Side-chain requirements of an antibody Fv directed at a Mycoplasma Asp23/Gls24 family protein

A surface rich in charged and polar groups poses a difficult chemical problem, because each group that a binder covers must give up water and find a suitable partner in exchange. The site considered here, on an Asp23/Gls24 family envelope stress response protein from Mycoplasma, is of this kind. It spans helices, loops and a strand, with lysines, arginines and acidic residues set around a leucine and a proline. All structures and effects described below come from computation, and none from experiment.

The target sequence, which may be one domain of the protein, is MYIDIEKNSKGNLKIESKVINRLVENVILSMTKISDPKNVSSSIYVLDENQLHILATIKIGDEKLQDLNINEDKIFKAIDKTINQTISMKPKNINISYIR

The starting Fv is VH: EVKLHQSGAELVNPGASVKISCKAPGYSIKNSIMEWVKQRPGHGLEWIGEIEAGNGETNYNEKFKDKATFTADTSSNTAYMQLSSLTSDDSAVYYCAKDGFYYWGQGTTVTVSS VL: DIELTQSPSSMYASLGERVTITCKASQDIDIYLNWFQQKPGKSPKTLIYHTSKLADGVPSRFSGSGSGQDYSLIISSLEFEDMGIYYCLQQDSEPYTFGGGTKLELK

Co-folded model of the target and the binder:
Amino acid sequence: MYIDIEKNSKGNLKIESKVINRLVENVILSMTKISDPKNVSSSIYVLDENQLHILATIKIGDEKLQDLNINEDKIFKAIDKTINQTISMKPKNINISYIR
Amino acid sequence: EVKLHQSGAELVNPGASVKISCKAPGYSIKNSIMEWVKQRPGHGLEWIGEIEAGNGETNYNEKFKDKATFTADTSSNTAYMQLSSLTSDDSAVYYCAKDGFYYWGQGTTVTVSS
Amino acid sequence: DIELTQSPSSMYASLGERVTITCKASQDIDIYLNWFQQKPGKSPKTLIYHTSKLADGVPSRFSGSGSGQDYSLIISSLEFEDMGIYYCLQQDSEPYTFGGGTKLELK
């Protein structure tokens, strides 16, 4: 799926959602003690071509959030900053869901 | 701390099959992806593939797709790798690993007699 | 397949020496580079995951760095217990691949 990230007189710049998902997943993996990259996934959707909504899912199994160094406030801020700096978008909503 | 325990060494004839087990005492594997790795004596490490224990989904390295078959039994908390049609090239130490290769089993030596 | 080239393939080093082992990937692998130590007759042990994160119980003299295609494992002051073979692994793209290893021996 492709997402429009820039409009100008020459047309729209597009990015694959996979790239955005990888950015989000990378931030979470870098800030936590989650060792398996497949335990973090991201899904996104865009409304009105400018409203980016992000849902990250973290598989924690039998671990406690503290033991994985998961700090949601720091993660939200880092995702927001990374997306803004990389693709010039401000996420409308960032949510984290946990599964065992 | 997760500790992975593998089944013991195997001495087998060419053309036979072997089934290696990997157990994770104290941790449920149903939410885990279990990795399998081959190491030949004096050689490097090769990824064989992985299984998501809870749903049975597998990803095989193309080199091993006709050699290895993964299964998992969440009730016994054990992952398995079956190696078929064994040849001397299959003589190696085989490891299971968990959590993105963070935890490793002790290894299982398979020796294919000539 | 992503090829990982480790350098050197083997080396001798003295106690207290700073040791650097490199791993070069054939393409950008982002943060997805892990380091392992393997001692004779033992299974691999995780030292570093995701480029620079130190695994629990690993001495602070170990560190990792890198980005893109170029990664390093550093031992700031070599100790006797650090002898063994070191491997890198990429988890950016399937099939996951390992470097050829670096054998570290006491001089």
């Amino acid at each position: 799926m492709y997402i429009d990230i820039e409009k100008n007189s020459k047309g729209n710049l597009k990015i694959e959602s996979k790239v955005i998902n990888r950015l989000v997943e990378n931030v979470i993996l870098s800030m936590t003690k989650i060792s398996d990259p497949k335990n973090v996934s991201s899904s996104i959707y865009v409304l009105d071509e400018n409203q980016l909504h992000i849902l990250a899912t973290i598989k924690i199994g039998d671990e406690k959030l503290q033991d994985l160094n998961i700090n949601e406030d720091k993660i939200f801020k880092a995702i927001d900053k990374t997306i803004n700096q990389t693709i010039s978008m401000k996420p409308k909503n960032i949510n984290i869901s946990y599964i065992r | 701390e997760v500790k992975l325990h593998q089944s013991g060494a195997e001495l087998v004839n060419p053309g036979a099959s072997v089934k290696i087990s990997c157990k994770a005492p104290g941790y449920s594997i149903k939410n885990s992806i279990m990795e399998w790795v081959k190491q030949r004596p004096g050689h490097g490490l090769e990824w064989i593939g992985e299984i998501e224990a809870g749903n049975g989904e597998t990803n095989y390295n193309e080199k091993f797709k006709d050699k290895a078959t993964f299964t998992a039994d969440t009730s016994s908390n054990t992952a398995y790798m079956q190696l078929s049609s064994l040849t001397s090239d299959d003589s190696a130490v085989y490891y299971c690993a968990k959590d993105g290769f963070y935890y490793w089993g002790q290894g299982t030596t398979v020796t294919v007699s000539s | 397949d992503i090829e990982l080239t480790q350098s050197p393939s083997s080396m001798y080093a003295s106690l207290g020496e700073r040791v650097t082992i490199t791993c070069k990937a054939s393409q950008d692998i982002d943060i997805y580079l892990n380091w392992f130590q393997q001692k004779p007759g033992k299974s691999p042990k995780t030292l570093i995951y995701h480029t620079s994160k130190l695994a629990d119980g690993v001495p602070s003299r170990f560190s990792g760095s890198g980005s893109g295609q170029d990664y390093s494992l550093i031992i700031s002051s070599l100790e006797f217990e650090d002898m063994g073979i070191y491997y890198c692994l990429q988890q950016d793209s399937e099939p996951y691949t390992f470097g050829g290893g670096t054998k570290l021996e006491l001089k």

Residues are numbered sequentially along each chain, not by an antibody scheme. Each variant is made from, and compared with, the best design so far, called the parent.

1. Applied to the starting Fv, light-chain Asp30 to Thr is predicted to be strongly detrimental to binding. In CDR-L1 of the parent, Asp30 forms a salt bridge with target Arg22 and a hydrogen bond with target Asn26. The variant cannot be placed reliably on the target, so its contacts are unknown. Threonine has no charge, which suggests that this particular parent depends on the ion pair.

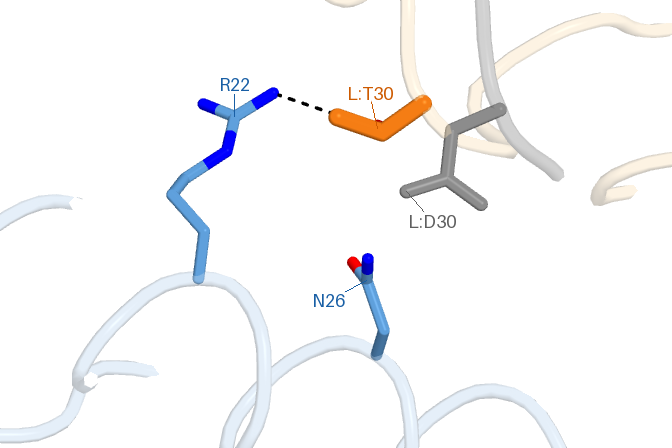
Light-chain Asp30 to Thr beside target Arg22 and Asn26, with the old side chain gray, the new one orange and the target's residues blue, as in all close-ups. Each close-up shows one of several predicted models, with close polar atoms joined by dashes; the text goes by what most predictions agree on, which may be fewer bonds.

2. For light-chain Lys53 to Glu together with light-chain Asp92 to Trp, the computed effect on binding is highly unfavorable. Lys53 in CDR-L2 hydrogen-bonds to the backbone of target Ser30 and Thr32, and Asp92 in CDR-L3 pairs with target Arg22. Glutamate cannot donate hydrogen bonds to backbone carbonyls, and tryptophan cannot form a salt bridge. No dependable complex emerges, and either replacement could be responsible.

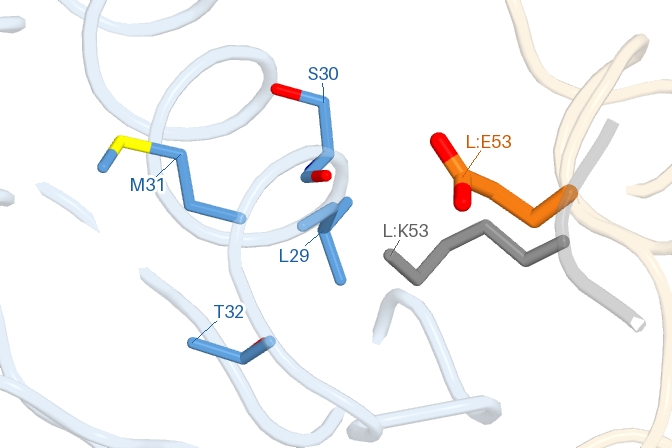
Light-chain Lys53 to Glu, shown with target Leu29, Ser30, Met31 and Thr32.

3. With light-chain Tyr32 to Ile, the Fv is expected to grip the target far less well. This CDR-L1 tyrosine lies against target Arg22, Leu29 and Pro37, bridging two helical segments. The binding mode of the variant is uncertain, but a shorter, branched side chain probably cannot cover the surface that the broad ring spans.

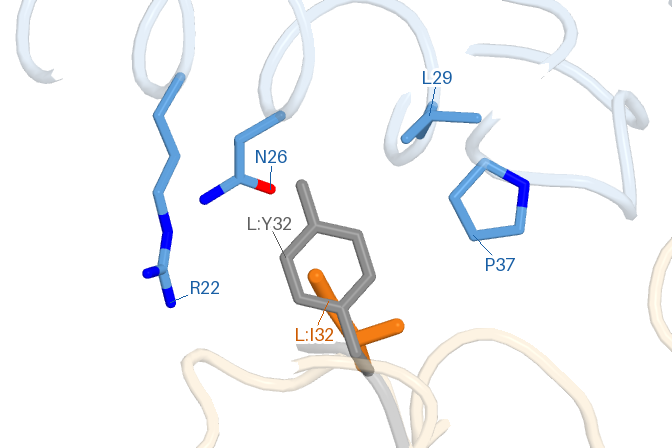
Light-chain Tyr32 to Ile, laid onto the parent's pose, with target Arg22, Asn26, Leu29 and Pro37.

4. The modelled effect of heavy-chain Ser32 to Pro combined with light-chain Tyr49 to Arg is detrimental. Ser32 in CDR-H1 only grazes target Lys59, whereas the framework residue Tyr49 rests on target Lys33 and Ser35. The variant has no well-defined placement. Proline may distort its loop, and arginine would bring a positive charge toward Lys33, but the two effects cannot be separated.

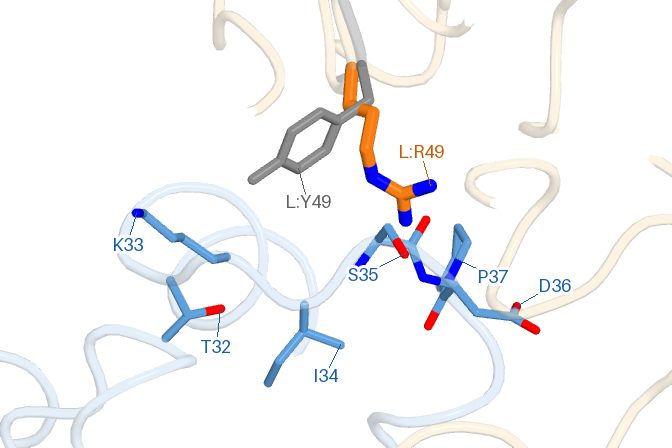
Light-chain Tyr49 to Arg, laid onto the parent's pose, with target residues Thr32 to Pro37.

5. It would seem from the prediction that heavy-chain Ile33 to Tyr leaves affinity higher. Both the old and the new CDR-H1 side chain pack against target Lys38, so the partner is unchanged. An aromatic face plausibly suits the long aliphatic stem and charged tip of lysine better than isoleucine does. This variant becomes the parent.

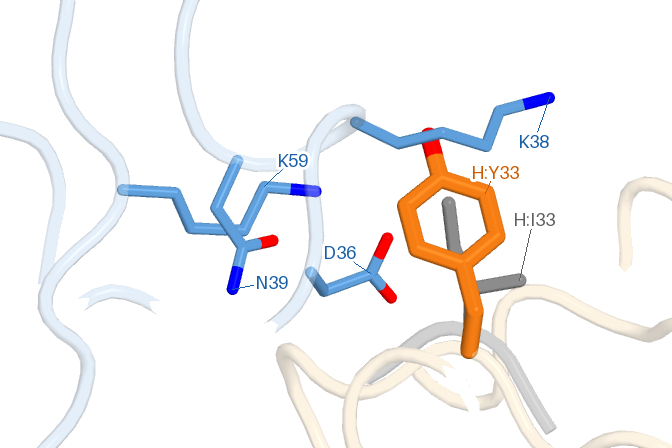
Heavy-chain Ile33 to Tyr, shown with target Asp36, Lys38, Asn39 and Lys59.

6. Light-chain Tyr49 to Val is predicted to be detrimental to binding. The tyrosine of this parent leans on target Ser35, while valine makes no lasting contact with the target. Other light-chain residues also let go: Tyr32 of target Arg22, His50 of target Pro37, and Lys53 of the target Ser30 backbone. The ring may therefore help to seat the light chain as a whole, and it is retained.

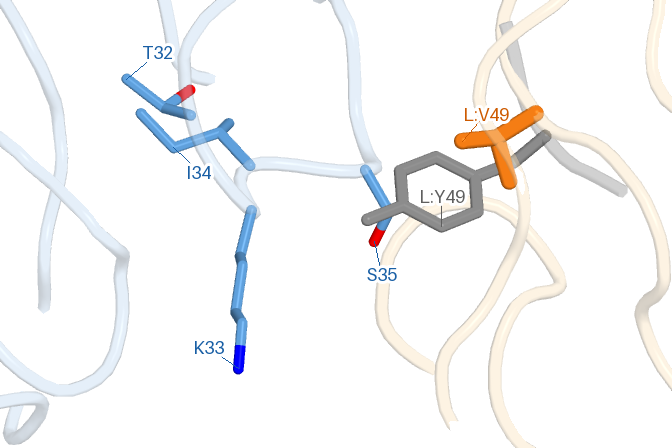
Light-chain Tyr49 to Val, shown with target Thr32, Lys33, Ile34 and Ser35.

7. For light-chain Gln91 to Ile, the computed effect on binding is essentially null. Either side chain at this CDR-L3 position packs against target Pro37. The proline ring offers a nonpolar surface, so the contact apparently has no need of the glutamine amide. Since nothing is gained, the parent keeps Gln91.

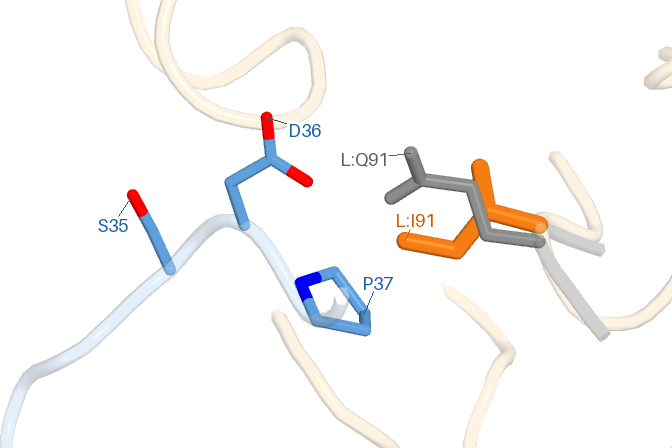
Light-chain Gln91 to Ile, shown with target Ser35, Asp36 and Pro37.

8. With heavy-chain Gly54 to Arg and light-chain Ile31 to Lys, the Fv is predicted to grip the target far better. Gly54 in CDR-H2 has no persistent contact, whereas arginine reaches the backbone of target Arg100 and hydrogen-bonds to it, despite approaching the like charge of target Lys59. In CDR-L1, Ile31 lies against target Asn26 and Leu29, but lysine merely brushes Asn26. The surrounding contacts rearrange. Light-chain His50 leaves target Ser35 and hydrogen-bonds to Asn26, which also gains a backbone hydrogen bond with light-chain Asp30. Heavy-chain Asn31 loses its bond to the Arg100 backbone and settles against target Gly61. This variant alone cannot apportion the gain, and both replacements are carried forward.

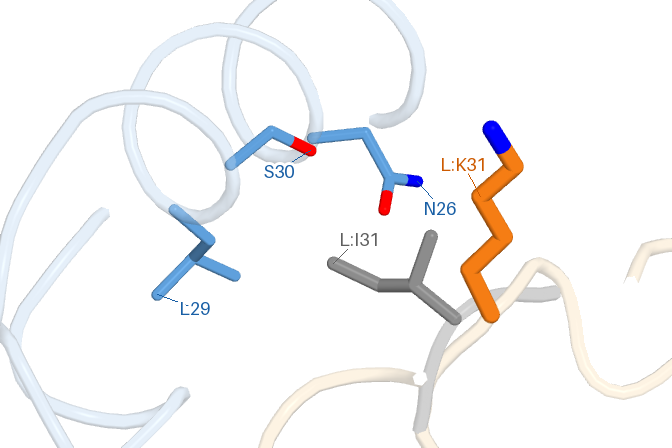
Light-chain Ile31 to Lys, shown with target Asn26, Leu29 and Ser30.

9. The expected effect of heavy-chain Asp99 to Leu together with light-chain Tyr32 to Phe is severely detrimental. Asp99 in CDR-H3 makes a backbone hydrogen bond with target Ser35, and Tyr32 now covers target Asn26, Leu29 and Pro37. No trustworthy complex is obtained. Leucine might alter the shape of CDR-H3, and phenylalanine keeps the ring but lacks the hydroxyl; which matters more is unresolved.

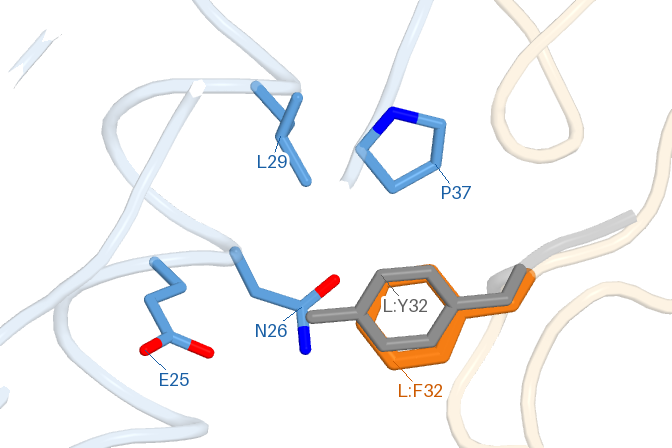
Light-chain Tyr32 to Phe, laid onto the parent's pose, with target Glu25, Asn26, Leu29 and Pro37.

10. Heavy-chain Lys30 to Thr would seem to leave the predicted affinity higher. Neither residue at this CDR-H1 position holds a stable contact with the target, although the adjacent heavy-chain Asn31 regains its packing against target Arg100. The benefit is presumably indirect, arising from a shift of the loop or from less positive charge near a basic part of the target. Thr30 enters the parent.

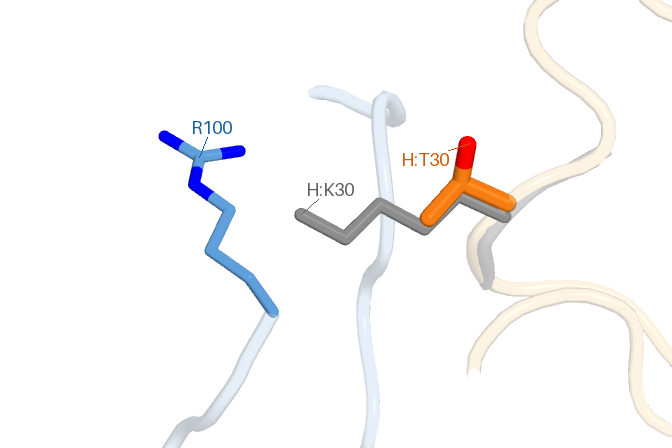
Heavy-chain Lys30 to Thr, shown with target Arg100.

11. Applied to the present parent, light-chain Asp30 to Thr is predicted to be neutral for binding. By now Asp30 hydrogen-bonds to target Asn26 but no longer forms a salt bridge with target Arg22. Threonine preserves the backbone hydrogen bond with Asn26, and both packs against and hydrogen-bonds to Arg22; elsewhere, heavy-chain Asn31 gains a hydrogen bond to target Asp62. The contrast with variant 1 suggests that the charge becomes dispensable once the interface has rearranged, so the cost of a replacement depends on its background. Asp30 stays.

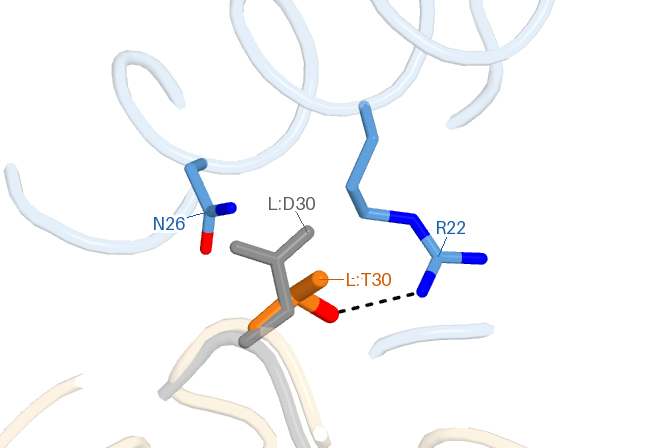
Light-chain Asp30 to Thr in the later parent, shown with target Arg22 and Asn26.

12. For light-chain Asp30 to Arg with light-chain Tyr32 to His, the computed effect on binding is unfavorable. Arg30 gives up the hydrogen bonds with target Asn26 and lies against target Arg22, bringing like charges together. Tyr32 hydrogen-bonds to Arg22 in this parent and packs against it and target Asn26, Leu29 and Pro37, whereas the smaller histidine retains only Pro37. Light-chain Asp92 also loses its salt bridge with Arg22, and light-chain Lys53 its contact with Leu29. Repulsion and reduced coverage are both plausible causes.

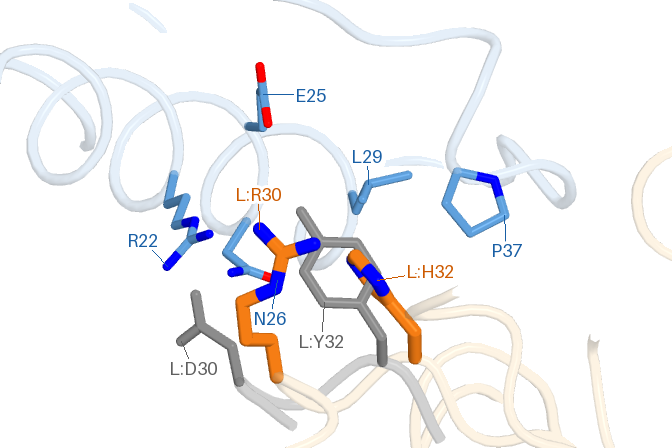
Light-chain Tyr32 to His and Asp30 to Arg, shown with target Arg22, Glu25, Asn26, Leu29 and Pro37.

13. With light-chain Asp30 to Tyr, the modelled Fv grips the target about as well as before. The ring rests on target Arg22, the backbone hydrogen bond with target Asn26 survives, and light-chain Tyr32 gains a hydrogen bond to target Glu25. Against this, light-chain Tyr49 and Asp56 lose hold of target Lys33, and heavy-chain Asn31 of target Arg100. The gains and losses appear to cancel, and the parent is unchanged.

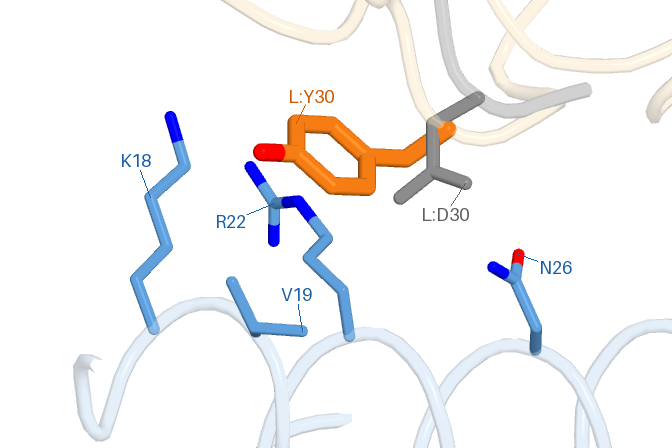
Light-chain Asp30 to Tyr, shown with target Lys18, Val19, Arg22 and Asn26.

14. The predicted effect of heavy-chain Gly100 to Ser is strongly detrimental. This CDR-H3 glycine makes a backbone hydrogen bond with target Asp36, which serine exchanges for simple packing. Light-chain Gln91 comes away from target Pro37. A new hydrogen bond from light-chain Tyr96 to target Lys38 does not compensate, nor does the separation of heavy-chain Glu35 from the like-charged Asp36. Even a small side chain seems to prevent the close approach that glycine allows.

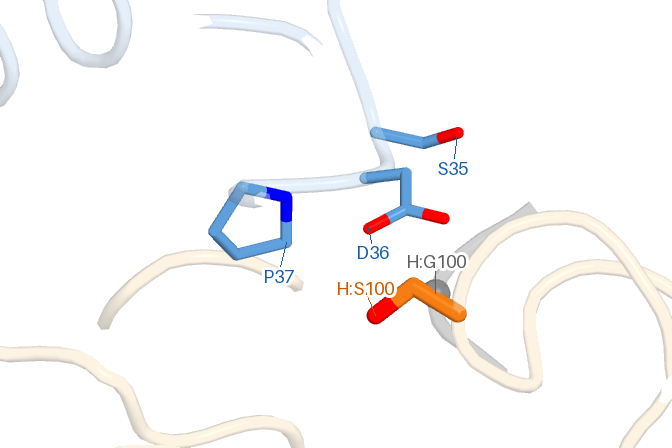
Heavy-chain Gly100 to Ser, shown with target Ser35, Asp36 and Pro37.

15. It would seem that returning light-chain Lys31 to Ile leaves the computed affinity far lower. Isoleucine restores packing against target Asn26 and Leu29, where lysine has only a glancing contact with Asn26. New hydrogen bonds also join light-chain Tyr32 to Asn26, heavy-chain Tyr33 to target Lys59, and heavy-chain Asn31 to the target Arg100 backbone. However, the backbone bond between light-chain Asp30 and Asn26 is lost, as are the bond from Tyr32 to target Arg22 and the salt bridge from heavy-chain Glu35 to target Lys38. This reversal shows that Lys31 matters in its own right, though its direct contact does not explain why. It may allow its neighbors a better arrangement, and it is kept.

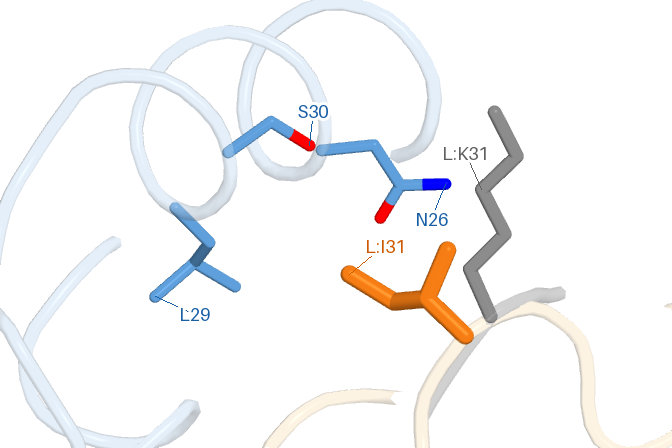
Light-chain Lys31 to Ile, shown with target Asn26, Leu29 and Ser30.

16. Heavy-chain Tyr102 to Thr is predicted to be highly detrimental to binding. The CDR-H3 tyrosine packs against target Ser35, and threonine hydrogen-bonds to that residue instead. Light-chain Tyr49 and Asp56 lose their contacts with target Lys33, while target Lys38 exchanges its salt bridge with heavy-chain Glu35 for one with light-chain Glu94. The bulk of the ring probably supports the fit against this target loop in a way that a hydrogen bond cannot.

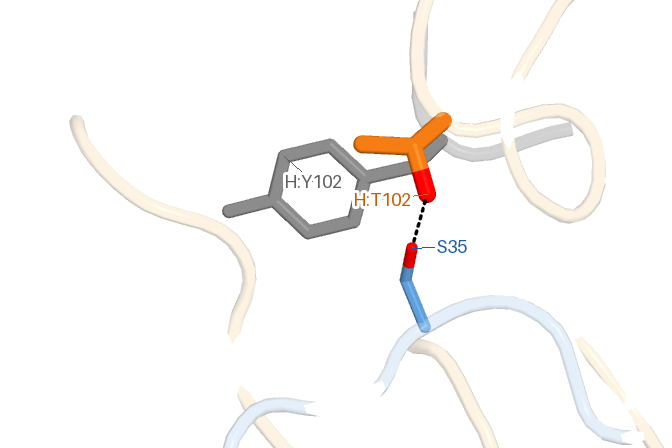
Heavy-chain Tyr102 to Thr, shown with target Ser35.

The best design overall is variant 10, which carries heavy-chain Lys30 to Thr, Ile33 to Tyr and Gly54 to Arg, together with light-chain Ile31 to Lys. It is predicted to bind far better than the starting Fv, and its interface is modelled with confidence.

Its sequence is VH: EVKLHQSGAELVNPGASVKISCKAPGYSITNSYMEWVKQRPGHGLEWIGEIEARNGETNYNEKFKDKATFTADTSSNTAYMQLSSLTSDDSAVYYCAKDGFYYWGQGTTVTVSS VL: DIELTQSPSSMYASLGERVTITCKASQDIDKYLNWFQQKPGKSPKTLIYHTSKLADGVPSRFSGSGSGQDYSLIISSLEFEDMGIYYCLQQDSEPYTFGGGTKLELK

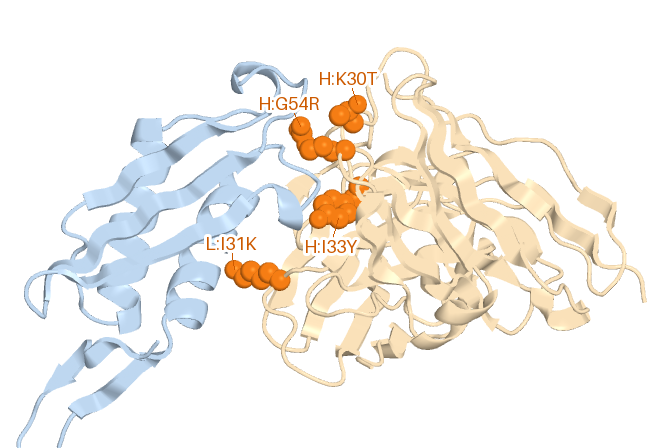
The whole final complex, with the target pale blue, the Fv pale orange and the side chains that differ from the start as orange spheres.

The predictions favor a binder that covers this site with aromatic rings and fits closely against its central loop. Tyrosine is preferred at light-chain 32, across target Arg22, Asn26, Leu29 and Pro37; at light-chain 49 and heavy-chain 102, against target Ser35; and at heavy-chain 33, against target Lys38. Heavy-chain 100 is best left as glycine, with its backbone bonded to target Asp36. Lysine is favored over isoleucine at light-chain 31, and threonine over lysine at heavy-chain 30, both apparently for indirect reasons.

Around this core, the best model meets the target's basic residues with acids: light-chain Asp92 for Arg22, light-chain Asp56 for Lys33, heavy-chain Glu35 and Glu50 for Lys38, and heavy-chain Glu52 for Lys59. Light-chain Lys53 and heavy-chain Arg54 hydrogen-bond to the target backbone. None of these residues is tested alone, so their individual worth is less certain. Light-chain 91 tolerates glutamine or isoleucine, and light-chain 30 tolerates aspartate, threonine or tyrosine, though this latitude is seen only in the improved interface. The predictions argue against shrinking the interface tyrosines, adding a side chain at heavy-chain 100, restoring isoleucine at light-chain 31 and, more tentatively, placing a positive charge beside target Arg22.